Editing a minibinder against an actinomycete carrier domain

The starting design was a helical minibinder of 94 residues. Its target was a carrier domain-containing protein from Actinomycetes, and the sequence used may represent just one domain of it.

Target sequence: MSNDVELEIMRYLESEFEDSGIDRCADIFALGYVNSLFALELVTFVERRFDITIGTDDLDLDNFRSVEAMARLVGTIRAAAGR

Starting design: SSEERSVKELFRDIKREVRRVMDDKEDRKAYIKGIDKFEEVLEENGFDLDFLIEIKDAIKEATASNIDLSEEEREVVERILKKLQLVIDVLEAQ

Computed backbone of the complex, before any changes:
């Protein structure tokens, strides 16, 4: 179940943005508050927090635009790995 | 936040993957040099987006031209190219 994954991603972003109540579907790169390295920080966070490797086909900015997108990505990768 | 990483730490991790997987010493040096140049240009005041794209494309072309790369080496380098592209994509969106 990805509820725990969404919660963890939400907490991370709320800490980074100092903003509570981030919409799970909002495009975080459209807000204009993140620098160019934030996408790399997100990839690193997701890989380490959830113990996965994000493959070449999944390293697309659209997968990191929202809490929901990242959580779906984690779920997809875990399902493919049998975890 | 407290879990934020520096530019140097992010690129150090990328370079560590190259060092871990690349068998050929000259290939390793070439990839490290390209990644170092990307990082250097990204950190410059008034960075040049076109130059960042050129560096990423040069690494991509070197990868495509190197028929001796193993499947694992190619996969790692292609993941790295995608990470560099993520940086470029964010810069283009801003």
């Amino acid at each position: 179940m990805s509820n725990d994954v969404e919660l963890e991603i939400m907490r991370y972003l709320e800490s980074e943005f100092e903003d509570s109540g981030i919409d799970r579907c909002a495009d975080i790169f459209a807000l204009g508050y993140v620098n160019s390295l934030f996408a790399l920080e997100l990839v690193t966070f997701v890989e380490r927090r959830f113990d996965i490797t994000i493959g070449t086909d999944d390293l697309d900015l659209d997968n990191f635009r929202s809490v929901e997108a990242m959580a779906r990505l984690v779920g997809t990768i875990r399902a493919a790995a049998g975890r | 936040s407290s879990e934020e990483r520096s530019v140097k730490e992010l690129f150090r991790d990328i370079k560590r993957e190259v060092r871990r997987v690349m068998d050929d010493k000259e290939d390793r040096k070439a990839y490290i040099k390209g990644i170092d140049k990307f990082e250097e240009v990204l950190e410059e005041n008034g960075f040049d987006l076109d130059f960042l794209i050129e560096i990423k494309d040069a690494i991509k072309e070197a990868t495509a031209s190197n028929i001796d790369l193993s499947e694992e080496e190619r996969e790692v380098v292609e993941r790295i190219l995608k990470k560099l592209q993520l940086v470029i994509d964010v810069l283009e969106a801003q």

All structures and outcomes described here were computed, and none was measured.

The binder rested on the target mainly through helices 1 and 4. On helix 1, Val7 lay against target Leu37, Leu10 against target Leu40 and Glu41, and Phe11 against target Leu40. Binder Asp13 formed a salt bridge with target Arg48, which also had the like charge of binder Arg5 nearby. From helix 2, Leu42 reached target Leu37.

On helix 4, Arg79 paired with target Glu47 and hydrogen-bonded to the backbone of target Ile54, and both it and Lys82 lay along target Thr56 and Leu59. Binder Lys83 and Val87 met target Leu40, while Leu86 covered target Leu59, Asp60 and Leu61. Near the end of the binder, Val90 touched target Phe29, Ser36 and Leu61, Leu91 touched target Ser36, and Gln94 hydrogen-bonded to the backbone of target Val34. Each trial edited the best design so far, called the parent sequence, and was judged against it.

1. The variant with glutamine in place of Glu78 showed no real gain or loss in predicted binding. Both side chains only grazed target Thr56 from helix 4. The edit removed a negative charge while keeping nearly the same shape, which suggests that this charge mattered little at the rim of the interface. The parent sequence kept Glu78.

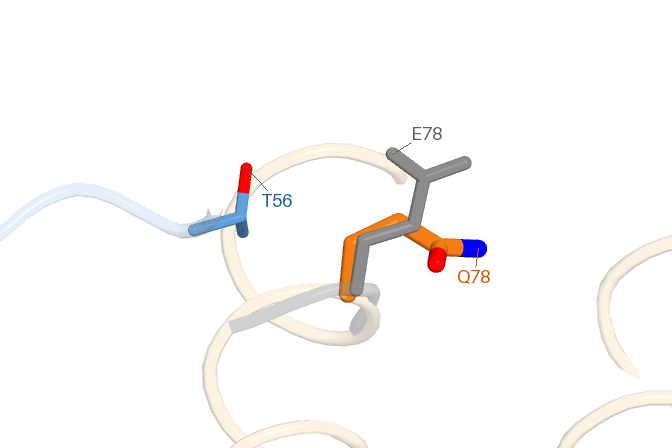
Glutamine in place of binder Glu78 is shown near target Thr56, with the old side chain gray, the new one orange and target residues blue, as in all the close-ups. Throughout, dashed lines are the polar contacts of just the one model drawn; the description keeps to bonds found in a majority of the models.

2. Tryptophan in place of Lys83 was, in short, predicted to be much worse. The lysine, on helix 4, had rested against target Leu40, whereas the variant could not be placed reliably on the target. Lysine offers a slim, flexible hydrocarbon stem, and a rigid indole may have been too large for the same space, although there were no dependable new contacts to confirm this. The edit was dropped.

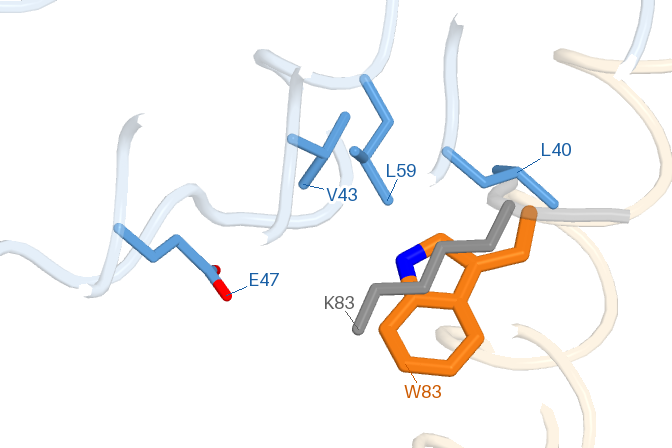
Tryptophan in place of binder Lys83 is shown with target Leu40, Val43, Glu47 and Leu59.

3. With tyrosine in place of Glu3 and lysine in place of Ser6, the outcome for modelled engagement of the target was a large improvement. Neither of these helix 1 positions had held a lasting contact. Now Tyr3 lay against target Leu37, and Lys6 against target Glu41. Elsewhere, binder Arg79 picked up target Thr53, and binder Leu42 lost its packing against target Leu37. An aromatic ring can cover an exposed leucine, and a lysine complements an acidic neighbour, so either edit could have helped, but neither was tested alone. Both entered the parent sequence.

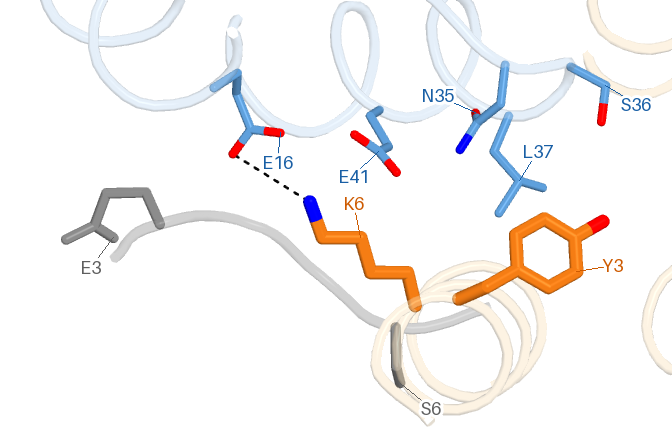
Tyrosine in place of binder Glu3 and lysine in place of Ser6 are shown with target Glu16, Asn35, Ser36, Leu37 and Glu41, the old binder laid onto the new pose.

4. Isoleucine in place of Leu86, computed against the parent sequence, came out negative for binding. This helix 4 position touched target Leu59, Asp60 and Leu61 both before and after, though binder Arg79 lost target Thr53. The two residues have the same size, but isoleucine branches closer to the backbone and probably fitted this surface less snugly. Leu86 stayed.

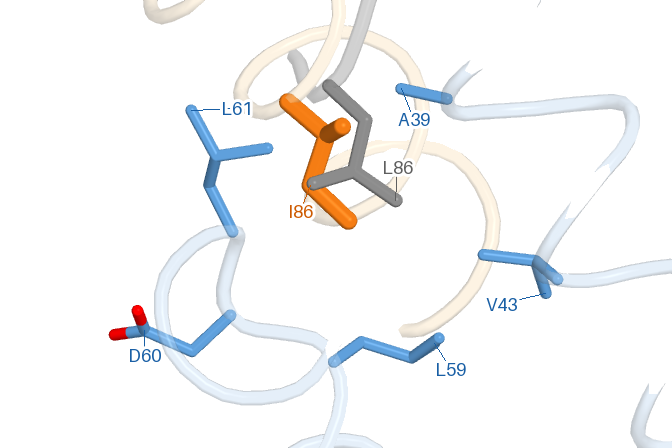
Isoleucine in place of binder Leu86 is shown with target Ala39, Val43, Leu59, Asp60 and Leu61.

5. Once the binder acquired phenylalanine in place of Leu86, the complex was expected to be far less stable. The leucine had sat against target Leu59, Asp60 and Leu61, but no trustworthy bound arrangement emerged for the variant. Hydrophobic character was evidently not enough, and the broad, flat ring may not have fitted. The parent sequence was unchanged.

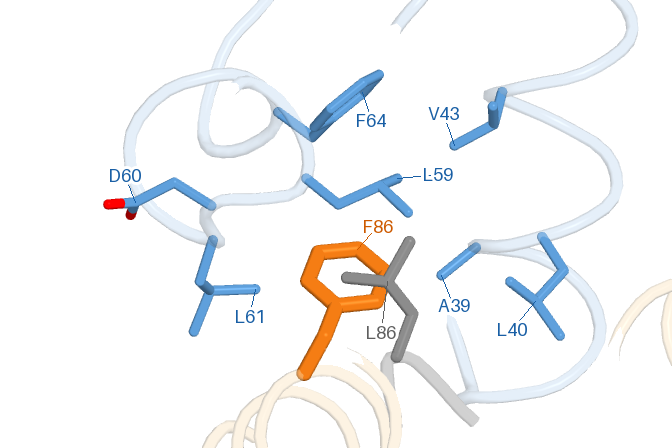
Phenylalanine in place of binder Leu86 is shown with target Ala39, Leu40, Val43, Leu59, Asp60, Leu61 and Phe64.

6. The variant with arginine in place of Lys83 was one to drop, with far weaker predicted binding. Arginine kept both the positive charge and the contact with target Leu40, so the contacts did not explain the loss. Taken with the tryptophan result, it hints that this site had little room for a side chain with a wide, planar end.

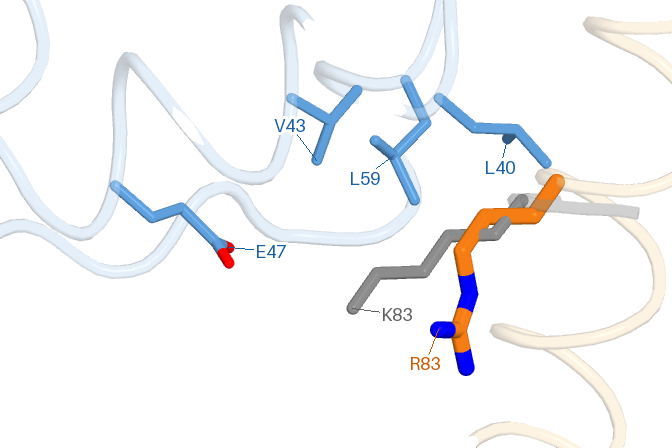
Arginine in place of binder Lys83 is shown with target Leu40, Val43, Glu47 and Leu59.

7. For phenylalanine in place of Leu10 together with arginine in place of Lys83, the prediction could be summed up as much worse. In the parent sequence, Leu10 on helix 1 touched target Leu37, Leu40 and Glu41, and Lys83 shared that Leu40. How the variant sat on the target was left uncertain. Because the arginine alone had already caused a large loss, the effect of the phenylalanine could not be separated. Neither edit was kept.

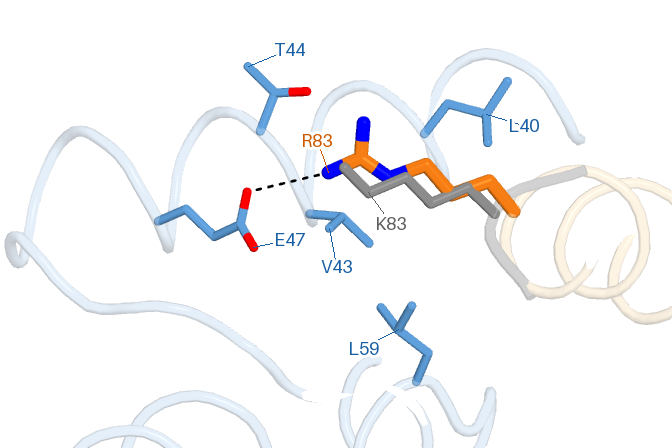
Arginine in place of binder Lys83 is shown with target Leu40, Val43, Thr44, Glu47 and Leu59.

8. The outcome of glutamine in place of Leu91 was an improvement in predicted engagement of the target. Near the end of helix 4, the leucine had pressed against target Ser36, which the glutamine only brushed. Binder Tyr3 also gained a contact with target Asn35. A polar amide plausibly suited the serine hydroxyl and nearby water better than a hydrocarbon did, even with less direct contact. Gln91 joined the parent sequence.

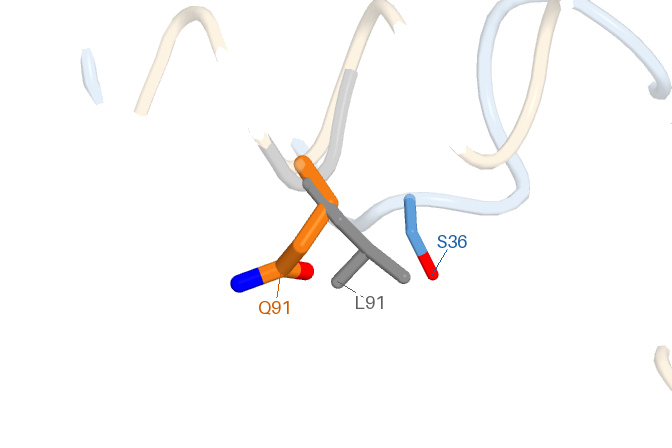
Glutamine in place of binder Leu91 is shown with target Ser36.

9. Methionine in place of Ala93, computed against the parent sequence, was positive for binding. The alanine, at the tip of helix 4, had made no persistent contact, whereas the methionine reached Phe29 of the target. A long, flexible thioether sits well against an aromatic ring, and it probably extended the hydrophobic part of the interface. Met93 was carried forward.

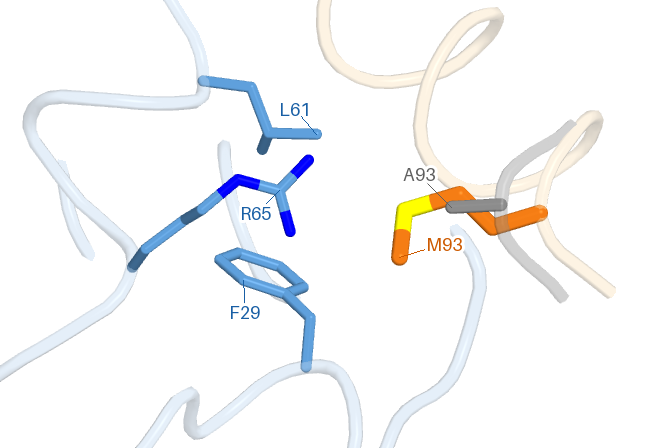
Methionine in place of binder Ala93 is shown with target Phe29, Leu61 and Arg65.

10. Given alanine in place of Asp89, the complex was predicted to be less stable. Either residue made only glancing contact with target Leu61 from helix 4, and binder Gln91 gained packing against target Ser36. These contacts offered no clear reason for the loss. The parent sequence retained Asp89.

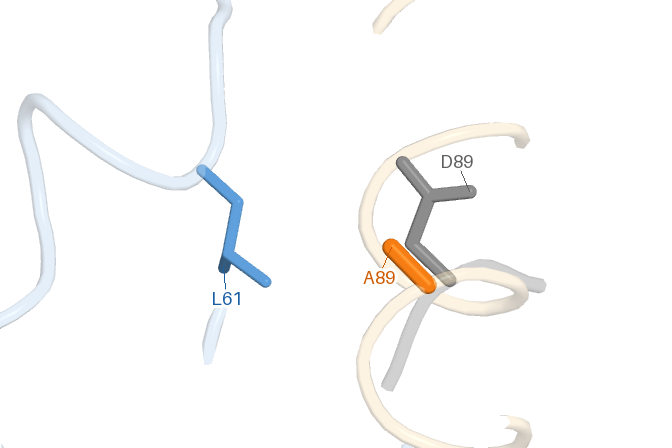
Alanine in place of binder Asp89 is shown with target Leu61.

11. The variant with tyrosine in place of Leu42 was predicted to bind far worse and was discarded. From helix 2, the leucine had only skimmed target Leu37. The tyrosine lay against it and hydrogen-bonded to target Ser36, while binder Val87 gained target Leu37 and binder Met93 gained target Arg65. Added contacts thus did not guarantee a better design. The larger ring may have disturbed the seating of the neighbouring helices, but the contacts did not establish this.

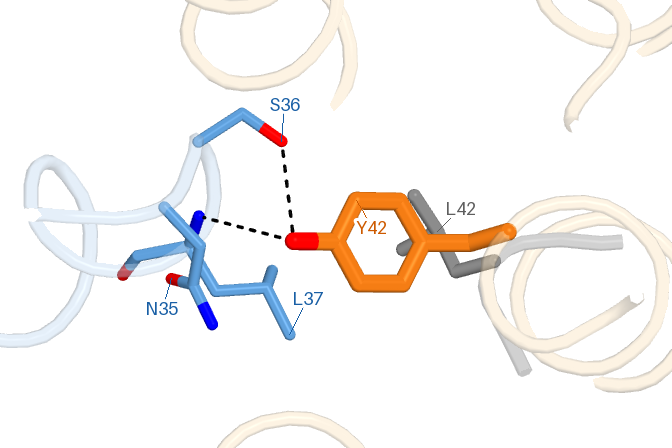
Tyrosine in place of binder Leu42 is shown with target Asn35, Ser36 and Leu37, the old binder laid onto the new pose.

12. Isoleucine in place of Leu86 was tried on the updated parent sequence, and the prediction was, in a word, worse. By now the leucine touched target Ala39 as well as Leu59, Asp60 and Leu61, and isoleucine kept all of these but Ala39. Binder Phe11 gained target Leu40 and binder Val90 gained target Leu61, while binder Val87 lost target Ser36. A repeated loss in a different background supported the idea that the shape of leucine mattered. The edit was set aside.

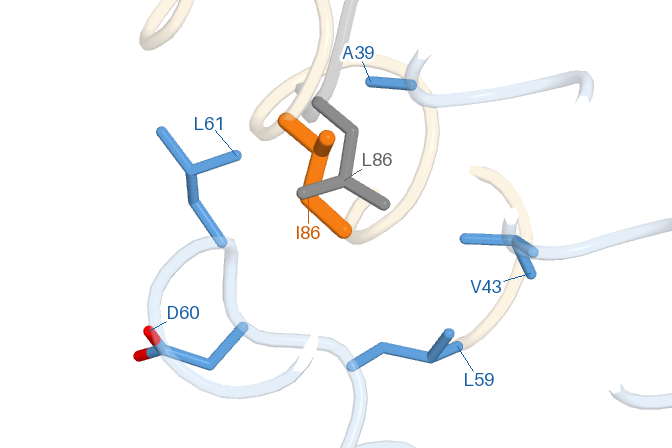
Isoleucine in place of binder Leu86 is shown among target Ala39, Val43, Leu59, Asp60 and Leu61.

13. With lysine in place of Arg79 and isoleucine in place of Leu86, the outcome for modelled engagement was a large loss. Arg79 had lain along target Thr53, Thr56 and Leu59. The lysine traded target Thr53 for Gly55 and hydrogen-bonded to the backbone of target Ile54, while the isoleucine again missed target Ala39. Binder Val90 gained target Leu61, and binder Met93 gained target Ala30 and Arg65, but on helix 1, Tyr3 lost target Asn35 and Lys6 lost a salt bridge to target Glu16. The pair fared worse than isoleucine alone, suggesting that the lysine added a cost, at least in this combination. Both edits were dropped.

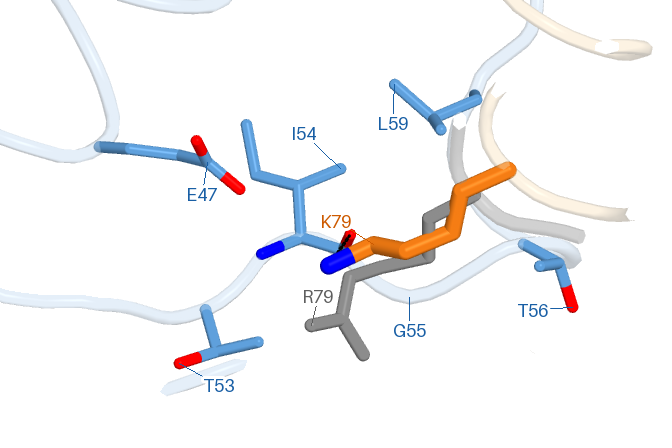
Lysine in place of binder Arg79 is shown with target Glu47, Thr53, Ile54, Gly55, Thr56 and Leu59.

14. Tyrosine in place of Leu42 with alanine in place of Glu92, computed against the parent sequence, was strongly negative for binding. The tyrosine again replaced a faint touch on target Leu37 with closer packing and a hydrogen bond to target Ser36. Binder Val87, Val90 and Gln91 gained packing against target Leu37, Leu61 and Ser36, respectively. Position 92, on helix 4, had no regular partner on the target in either form. The tyrosine alone had been similarly costly and was the likely cause. Neither edit was retained.

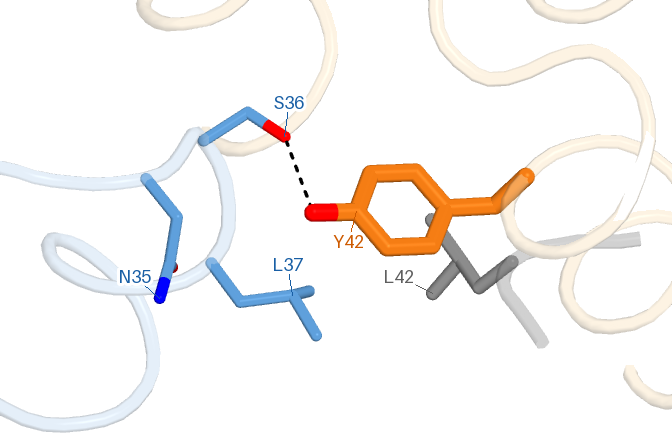
Tyrosine in place of binder Leu42 is shown with target Asn35, Ser36 and Leu37.

15. When the binder took alanine in place of Leu86, the complex was expected to be much less stable. The leucine had spanned target Ala39, Leu59, Asp60 and Leu61, and without it the binder found no convincing placement. A methyl group was presumably too small for a site that larger phenylalanine and differently branched isoleucine had also suited poorly. Leu86 remained.

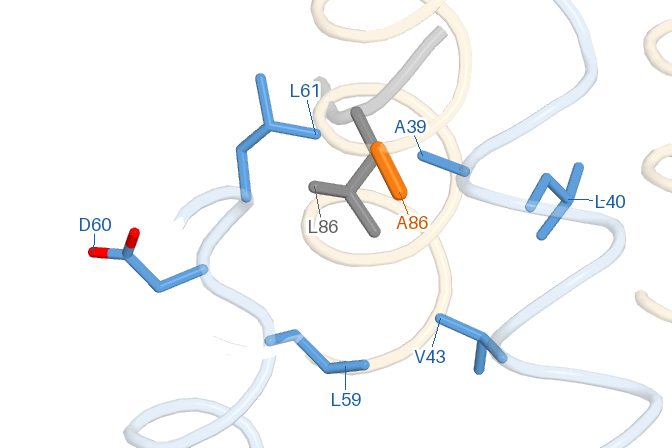
Alanine in place of binder Leu86 is shown with target Ala39, Leu40, Val43, Leu59, Asp60 and Leu61, the variant laid onto the earlier design's pose.

16. The variant with valine in place of binder Ala30 was predicted to bind about as well as the parent sequence. This helix 2 position made no sustained contact with the target before or after. Elsewhere, binder Arg16 came near the like charge of target Arg48, and binder Gln91 exchanged a hydrogen bond to target Ser36 for simple packing. A little extra bulk away from the interface was apparently tolerated, but the edit was not adopted.

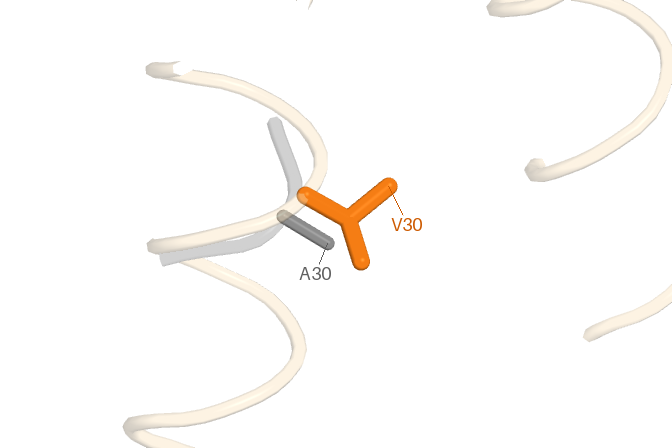
Valine in place of binder Ala30 is shown, with no target residue close enough to be drawn.

The best design overall carried Tyr3, Lys6, Gln91 and Met93. Its interface was modelled with confidence, and it was predicted to bind far better than the starting design.

Final design: SSYERKVKELFRDIKREVRRVMDDKEDRKAYIKGIDKFEEVLEENGFDLDFLIEIKDAIKEATASNIDLSEEEREVVERILKKLQLVIDVQEMQ

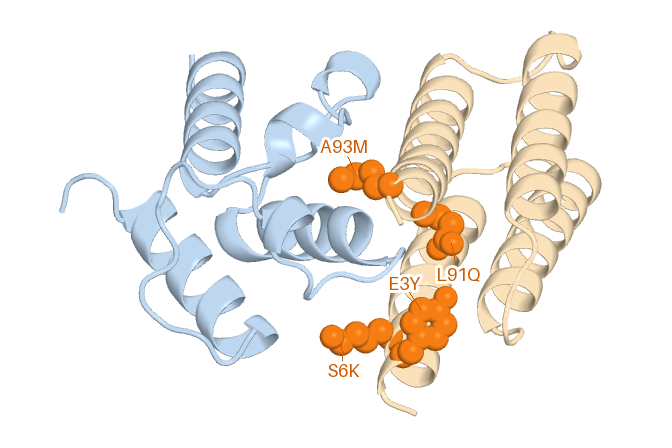
The whole final complex is shown with the target pale blue, the binder pale orange and the side chains that differ from the start as orange spheres.

The predictions favored a binder that laid two helices across the target's Leu37, Leu40, Leu59 and Leu61, with aliphatic Val7, Leu10, Leu86, Val87 and Val90 at its centre and the long stems of Arg79, Lys82 and Lys83 alongside. Leucine at binder position 86 and lysine at 83 outperformed every replacement tried. The gains came at the edges. Aromatic Tyr3, over target Asn35 and Leu37, was favored jointly with positive Lys6, which finally formed salt bridges to target Glu16 and Glu41. So were polar Gln91, hydrogen-bonded to target Ser36 in the final model, and a long, hydrophobic Met93 against target Phe29.

On the binder, the predictions argued against changing the size or branching of Leu86, putting a broader side chain at 83, placing tyrosine at 42, trimming Asp89 to alanine, or pairing lysine at 79 with isoleucine at 86. They favored preserving the close fit at the centre while matching the chemistry of the target around its rim.